Shaping a minibinder for the ribonuclease P protein

A tryptophan stands out on one strand of our target, the ribonuclease P protein component from an unclassified Anaerolineae bacterium. The rest of the site is mostly loops, and an 84-residue minibinder meets them with its strands.

Target sequence: MERRHRLTCSRQFQEVRRRGRSWSHPLLVLLALGNSLPYSRFGFLVGKRIGKAVMRNRVKRWMREAMRSRLADVFPGWDVVLIARAPIVRADLSNIKQALDSLLRQAGLMPEMPKTPHVTK

Starting binder: PIELDVRAKRAKEGDITSYAWPIELNGREYDVFAWINEKRPEEVRAWARFEGRPAEIPARVDGEHVLVDVDGETVRLPREGEEQ

Modelled complex:
């Protein structure tokens, strides 16, 4: 995930957590706050309750991978924080992708029929 | 069409150029966004966000401008702006 699409400091995370709107799924919570940039930024939080460091790193990696696969379809202009919930430790990447898709649609951050306009040539 | 005194914030990733314009129209503040595939500019997509709620809006590319329909008006937005 390119640097421009990352929330990088605790102030950015705290602003989204304080002022953002939230949506919940059994595996994840999505928080979103509007920004005025031509792109969206994403942050990932995996708390100590999720497990030991190896487990937390695996979960965070899968959350990032799931978000990376959707990056082209998410509307610009949002700061988004994804927070892992305890059941995620038993999920696979496909489950996490489906949870993320559901949350992005509920939050209105993704078009109903995600098609990217393009021409190959 | 209404031409506003605004500059884009823009970013390029591959063939896609993304835009953001903060605008005021009829006493309301919007953030307008667009995605332009430079190889297929006729497939431009645009959105206006008002009070935190985005909606896709009609748009077309007209050279160095993007024409969008916001709040019952056709607005002409410049593609010239600050790279992000």
């Amino acid at each position: 995930m390119e640097r421009r699409h990352r929330l990088t400091c605790s102030r950015q995370f705290q602003e989204v957590r304080r002022r953002g709107r939230s949506w919940s799924h059994p595996l994840l919570v999505l928080l979103a706050l509007g920004n005025s940039l031509p792109y969206s930024r994403f942050g990932f939080l995996v708390g100590k309750r999720i497990g030991k460091a190896v487990m937390r790193n695996r979960v965070k990696r899968w959350m990032r991978e799931a978000m990376r696969s959707r990056l082209a379809d998410v509307f610009p202009g949002w700061d988004v924080v994804l927070i892992a919930r305890a059941p995620i430790v038993r999920a696979d990447l496909s489950n996490i992708k489906q949870a993320l898709d559901s949350l992005l649609r509920q939050a209105g951050l993704m078009p109903e029929m995600p098609k990217t306009p393009h021409v190959t040539k | 069409p209404i031409e506003l005194d605004v500059r884009a914030k823009r970013a390029k990733e591959g063939d896609i150029t993304s835009y953001a314009w903060p605008i005021e129209l009829n006493g309301r503040e919007y953030d307008v966004f667009a995605w332009i595939n430079e190889k297929r500019p006729e497939e431009v997509r645009a959105w206006a966000r008002f009070e935190g709620r985005p909606a896709e809006i009609p748009a077309r590319v007209d050279g160095e401008h993007v024409l969008v329909d916001v709040d019952g008006e056709t607005v002409r937005l410049p593609r010239e702006g600050e790279e992000q």

Structures and outcomes alike are computed rather than measured, with each effect judged by comparing predicted interfaces. Every round makes substitutions in the working design, meaning the best binder so far.

Problem: What does Ala20→Arg/Trp47→Tyr/Arg49→Lys do on strands 2 and 4?

Solution: It ranks far worse. The original residues touch target Pro38, Gly34, Asn35 and the stretch from Phe75 to Trp78. The variant cannot be placed reliably, so no single substitution can be blamed.

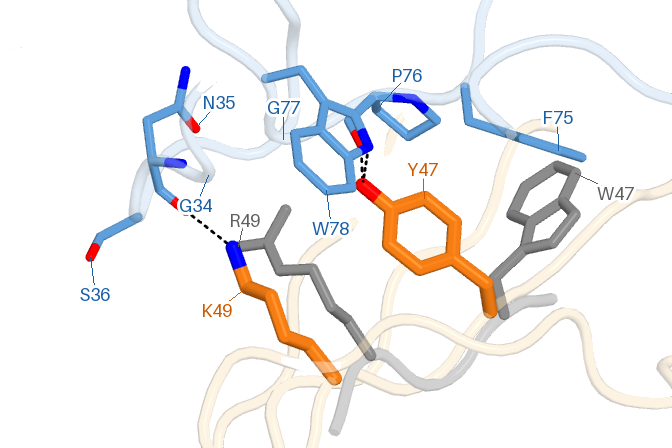
Arg49→Lys and Trp47→Tyr near target Asn35, Phe75 and Trp78, with old side chains gray, new ones orange and target residues blue. Dashes in these pictures mark polar contacts in a single prediction; the discussion ignores those that don't recur across predictions.

Problem: How does Arg49→Met fare on strand 4?

Solution: Predicted affinity decreases. Arginine rests against target Gly34 and Trp78 and hydrogen-bonds to the backbone of Asn35 and Gly77. Methionine keeps only the Trp78 contact, and probably suffers because its side chain cannot donate hydrogen bonds.

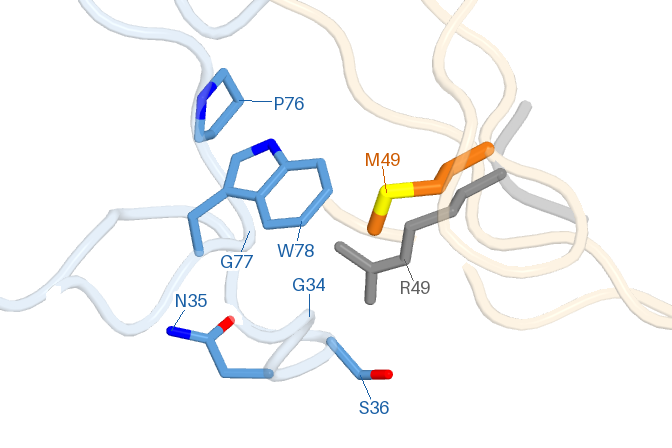
Arg49→Met beside target Gly34, Asn35, Gly77 and Trp78.

Problem: What follows from Pro54→Ser on strand 5?

Solution: The modelled interface improves, and this becomes the working design. Proline lies against target Trp78, whereas serine hydrogen-bonds to it and touches Phe75, suggesting that a small polar group suits this spot. Binder Lys9 also trades contact with target Pro38 for a hydrogen bond to the Ser36 backbone.

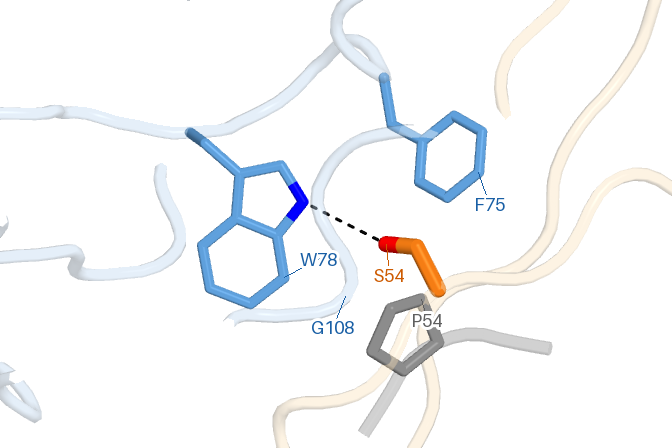
Pro54→Ser with target Phe75, Trp78 and Gly108.

Problem: What does Trp47→Tyr do alone on strand 4?

Solution: It is expected to reduce affinity sharply. Both rings sit against target Phe75 and Pro76, and tyrosine adds hydrogen bonds to Trp78 and the Pro76 backbone. Binder Lys9 loses its bond to target Ser36, but the contacts hardly explain so large a drop.

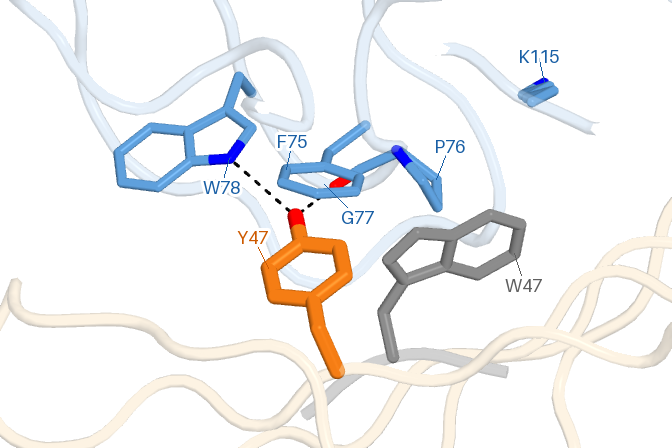
Trp47→Tyr near target Phe75, Pro76 and Trp78.

Problem: Does Asp5→Glu, in a binder loop, matter?

Solution: The ranking stays about level. Neither acidic side chain makes lasting contact with the target, and aspartate stays.

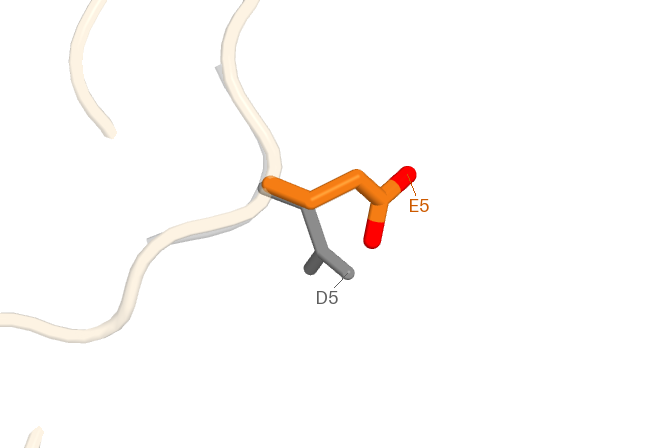
Asp5→Glu, with no target residue close enough to draw.

Problem: What about Lys12→Arg on strand 1?

Solution: Predicted affinity is essentially unchanged. Lysine only grazes target Arg4 here, while arginine makes a backbone hydrogen bond to it, without evident benefit. Lysine stays.

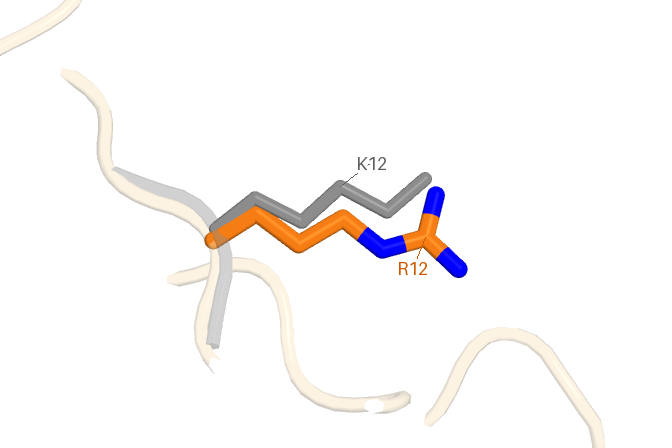
A close-up of Lys12→Arg on the binder.

Problem: How does the neighboring Glu13→Ala play out?

Solution: It is predicted to diminish binding. Glutamate hydrogen-bonds to target His5, although it sits near the like charge of Glu2. Alanine merely brushes target Glu2 and Arg4, and binder Lys9 loses its bond to target Ser36. The lost bonds apparently outweigh any relief from repulsion.

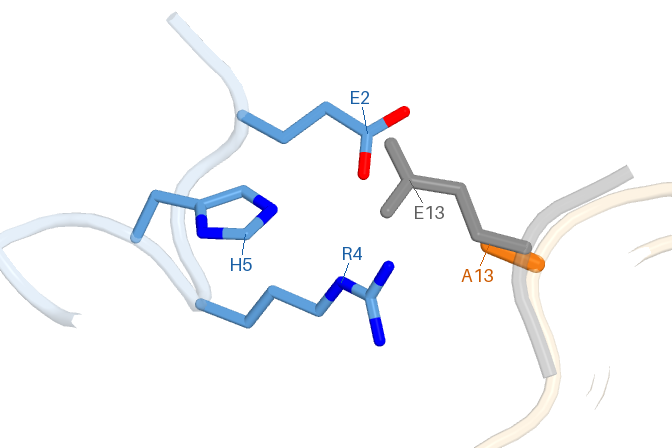
Glu13→Ala with target Glu2, Arg4 and His5.

Problem: What happens with Trp35→Arg on strand 3?

Solution: The variant ranks better and becomes the working design. Tryptophan leans on target Ala72 and Pro76, while arginine finds no steady partner, so the contacts leave this gain unexplained.

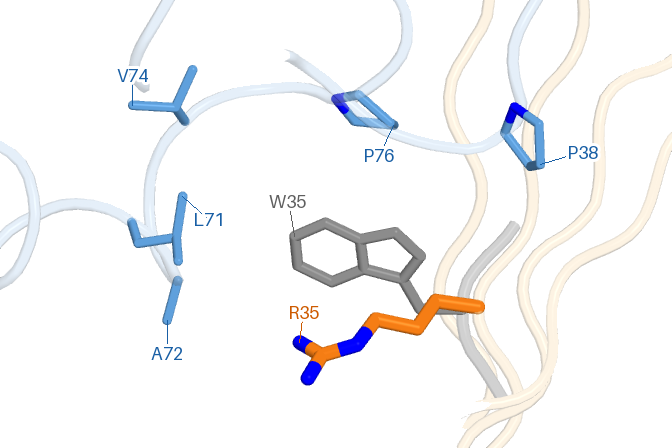
Trp35→Arg near target Ala72, Val74 and Pro76.

Problem: How does Trp47→Tyr fare with binder Arg35 in place?

Solution: It ranks about the same and is not kept. Either ring contacts target Ph75's aromatic neighborhood, namely Phe75 and Pro76. Only binder position 35 differs from round 4, so tolerance for tyrosine seems to depend on that residue.

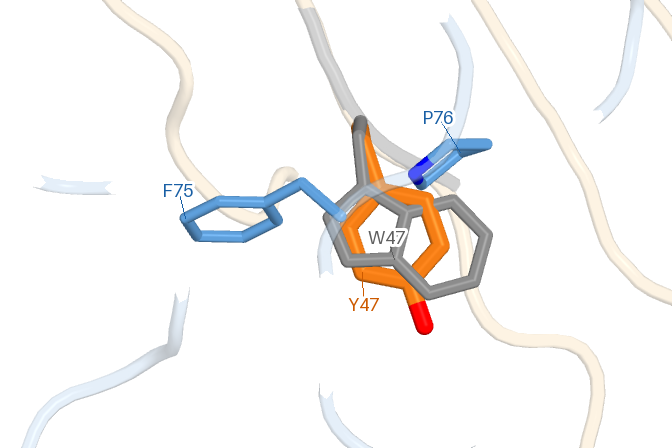
Trp47→Tyr beside target Phe75 and Pro76.

Problem: What comes of Ala20→Ile on strand 2?

Solution: The modelled interface holds steady. Alanine touches target Pro38, and isoleucine also reaches Ser36 and Leu37. There seems to be room for a larger hydrophobic group, but with no clear gain, alanine remains.

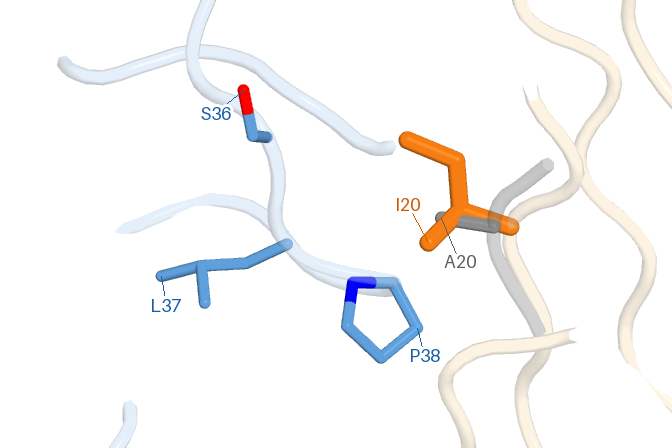
Ala20→Ile with target Ser36, Leu37 and Pro38.

Problem: What does Ala11→Trp/Ser18→Leu/Ser54→Ile do across strands 1, 2 and 5?

Solution: Predicted affinity decreases steeply. In the working design, Ala11 touches target Tyr39, Ser18 touches target Pro38, and Ser54 bonds to target Trp78. Bulkier replacements may crowd these spots, but the variant yields no trustworthy arrangement to inspect.

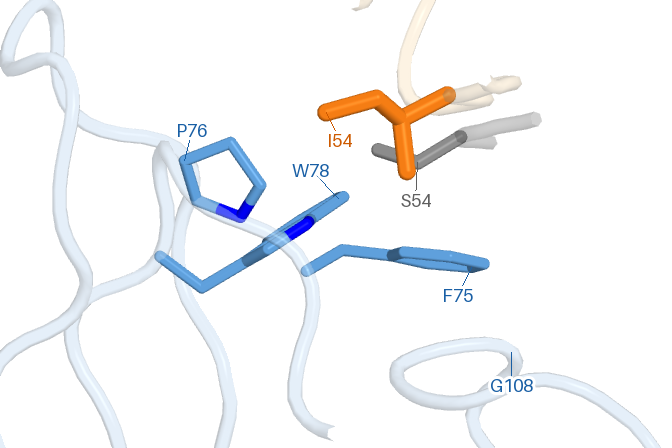
Ser54→Ile near target Phe75, Pro76 and Trp78.

Problem: Does Arg53→Lys on strand 5 make a difference?

Solution: Expected affinity hardly moves. Arginine only skims target Trp78 and lysine has no consistent contact, so this position looks peripheral. Arginine stays.

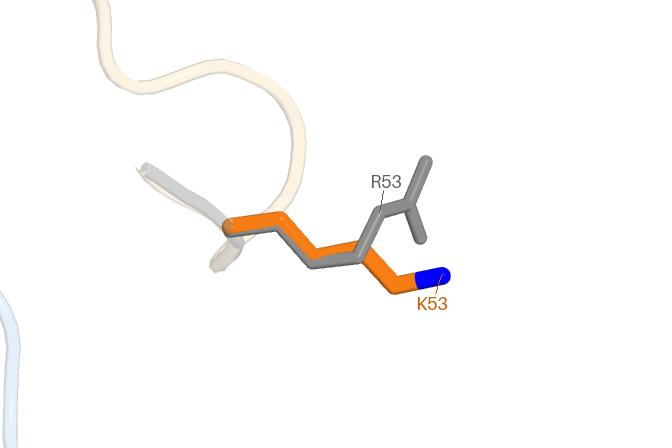
A close-up of Arg53→Lys on the binder.

Problem: What is the effect of Lys9→Phe/Arg49→His/Arg53→Ile on strands 1, 4 and 5?

Solution: The modelled interface deteriorates badly. Phenylalanine gives up the bond to target Ser36 and scarcely reaches Pro38. Histidine keeps target Trp78 but loses Gly34, Asn35 and Gly77, and isoleucine has no stable partner. Binder Asp31 gains a bond to target Ser36, which probably cannot replace the lost bonds to the target backbone.

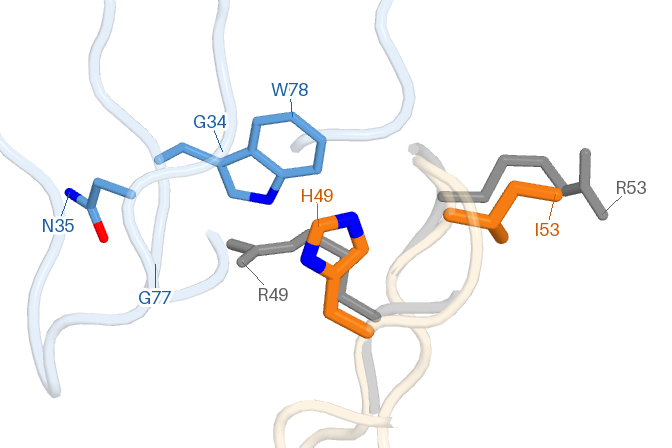
Arg49→His and Arg53→Ile with target Gly34, Asn35, Gly77 and Trp78.

Problem: Where does Lys12→Gln on strand 1 land?

Solution: It ranks level with the working design and is set aside. Lysine's backbone hydrogen bond to target Arg4, present in this design, fades to a light touch with glutamine, again suggesting that the bond matters little.

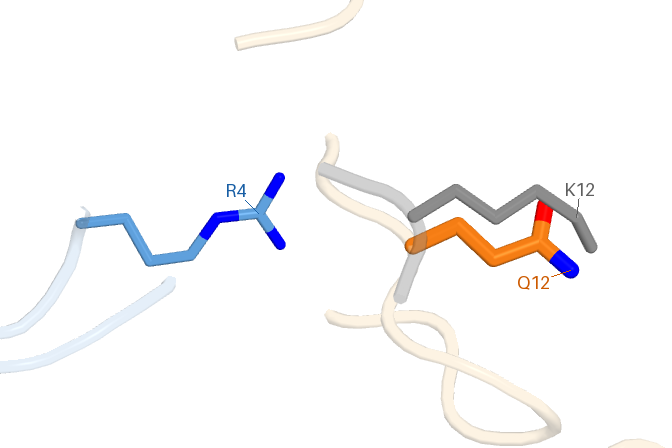
Lys12→Gln beside target Arg4.

Problem: What does Arg49→Gln bring to strand 4?

Solution: It is expected to reduce affinity. Glutamine retains contact with target Trp78 and the bond to Gly77, but loses Gly34 and Asn35. Despite new contacts from binder Asp31 and Phe33, the shorter side chain seems a poor substitute for arginine's bridge between target segments.

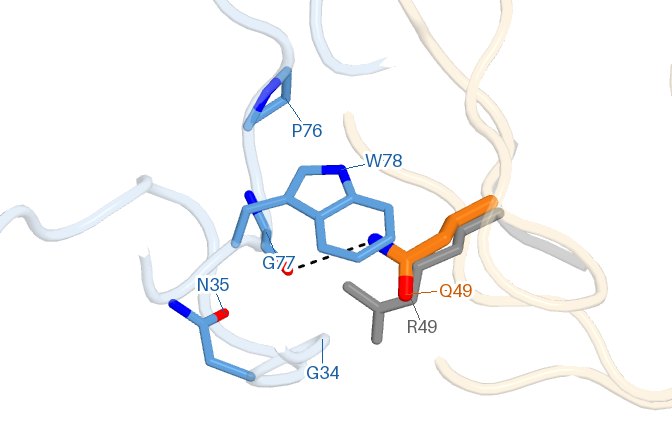
Arg49→Gln with target Gly34, Asn35, Gly77 and Trp78.

Problem: How does Ala11→Val/Ser18→Glu/Phe33→Tyr fare on strands 1 to 3?

Solution: It ranks worse. Valine keeps target Tyr39, tyrosine keeps target Pro76 and Gly77, and both add Pro38. Binder Glu18 leaves target Pro38 and, like binder Glu13, forms a salt bridge with target Arg4, while binder Lys12 loses its bond there. These mostly richer contacts do not explain the decline.

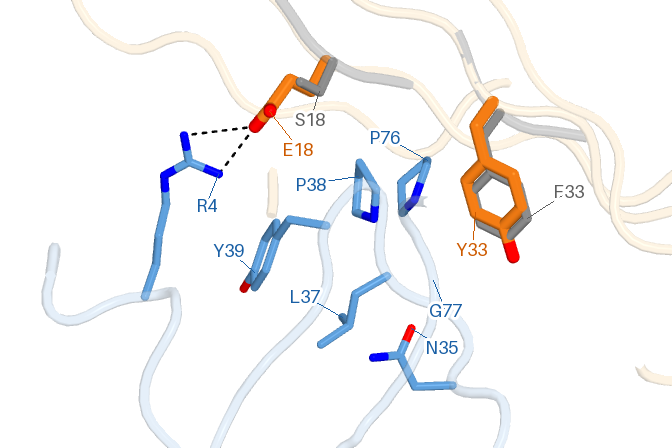
Phe33→Tyr and Ser18→Glu near target Arg4, Pro38, Pro76 and Gly77.

Problem: What results from Ala20→Leu/Arg35→Lys/Trp47→Tyr on strands 2 to 4?

Solution: The combination is predicted to boost binding and is kept. Leucine extends alanine's contact with target Pro38 to Ser36 and Leu37. Lysine rests on target Pro76 where arginine had no steady partner, and tyrosine preserves contact with Phe75 and Pro76. Binder Phe33 also gains target Pro38. Closer packing around the prolines may be responsible, though no substitution can be credited alone.

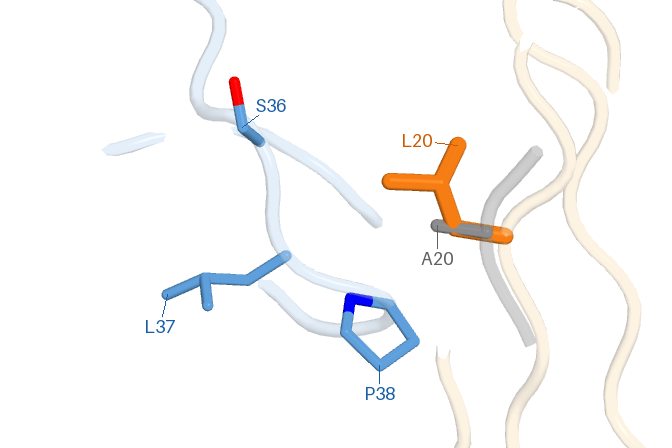
Ala20→Leu with target Ser36, Leu37 and Pro38.

The best design overall carries Ala20→Leu/Trp35→Lys/Trp47→Tyr/Pro54→Ser. It ranks far better than the start, and its interface is predicted with confidence.

Final binder: PIELDVRAKRAKEGDITSYLWPIELNGREYDVFAKINEKRPEEVRAYARFEGRSAEIPARVDGEHVLVDVDGETVRLPREGEEQ

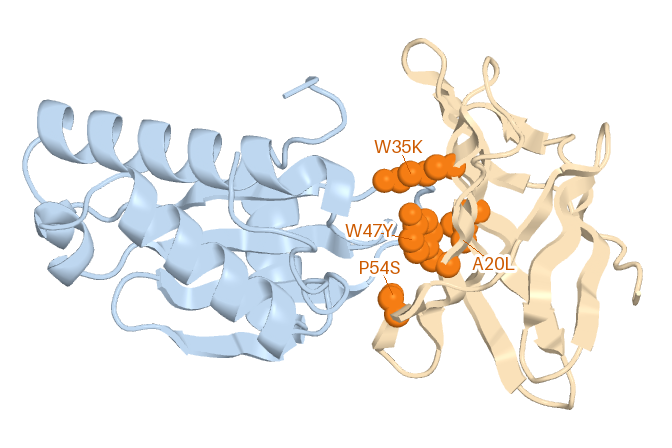
The final complex, with the target pale blue, the binder pale orange and side chains that differ from the start as orange spheres.

The predictions favor arginine at binder position 49, lying against target Trp78 and bridging the backbone of Asn35 and Gly77. They also favor a small hydroxyl side chain at binder position 54, bonded to target Trp78, and glutamate at binder position 13, bonded to target His5.

Around these polar contacts, the favored design covers the target's proline-bearing loops with binder Leu20, Phe33, Lys35 and Tyr47. A long basic side chain appears preferable to tryptophan at position 35, and with one there, position 47 accepts tyrosine. Binder positions 5, 12 and 53 tolerate the modest changes tried.

The predictions argue against replacing binder Arg49, trimming Glu13, pairing Tyr47 with Trp35, or putting bulky hydrophobic residues at positions 11, 18 and 54 together. On this target, extra hydrogen bonds and salt bridges are no guarantee of higher predicted affinity.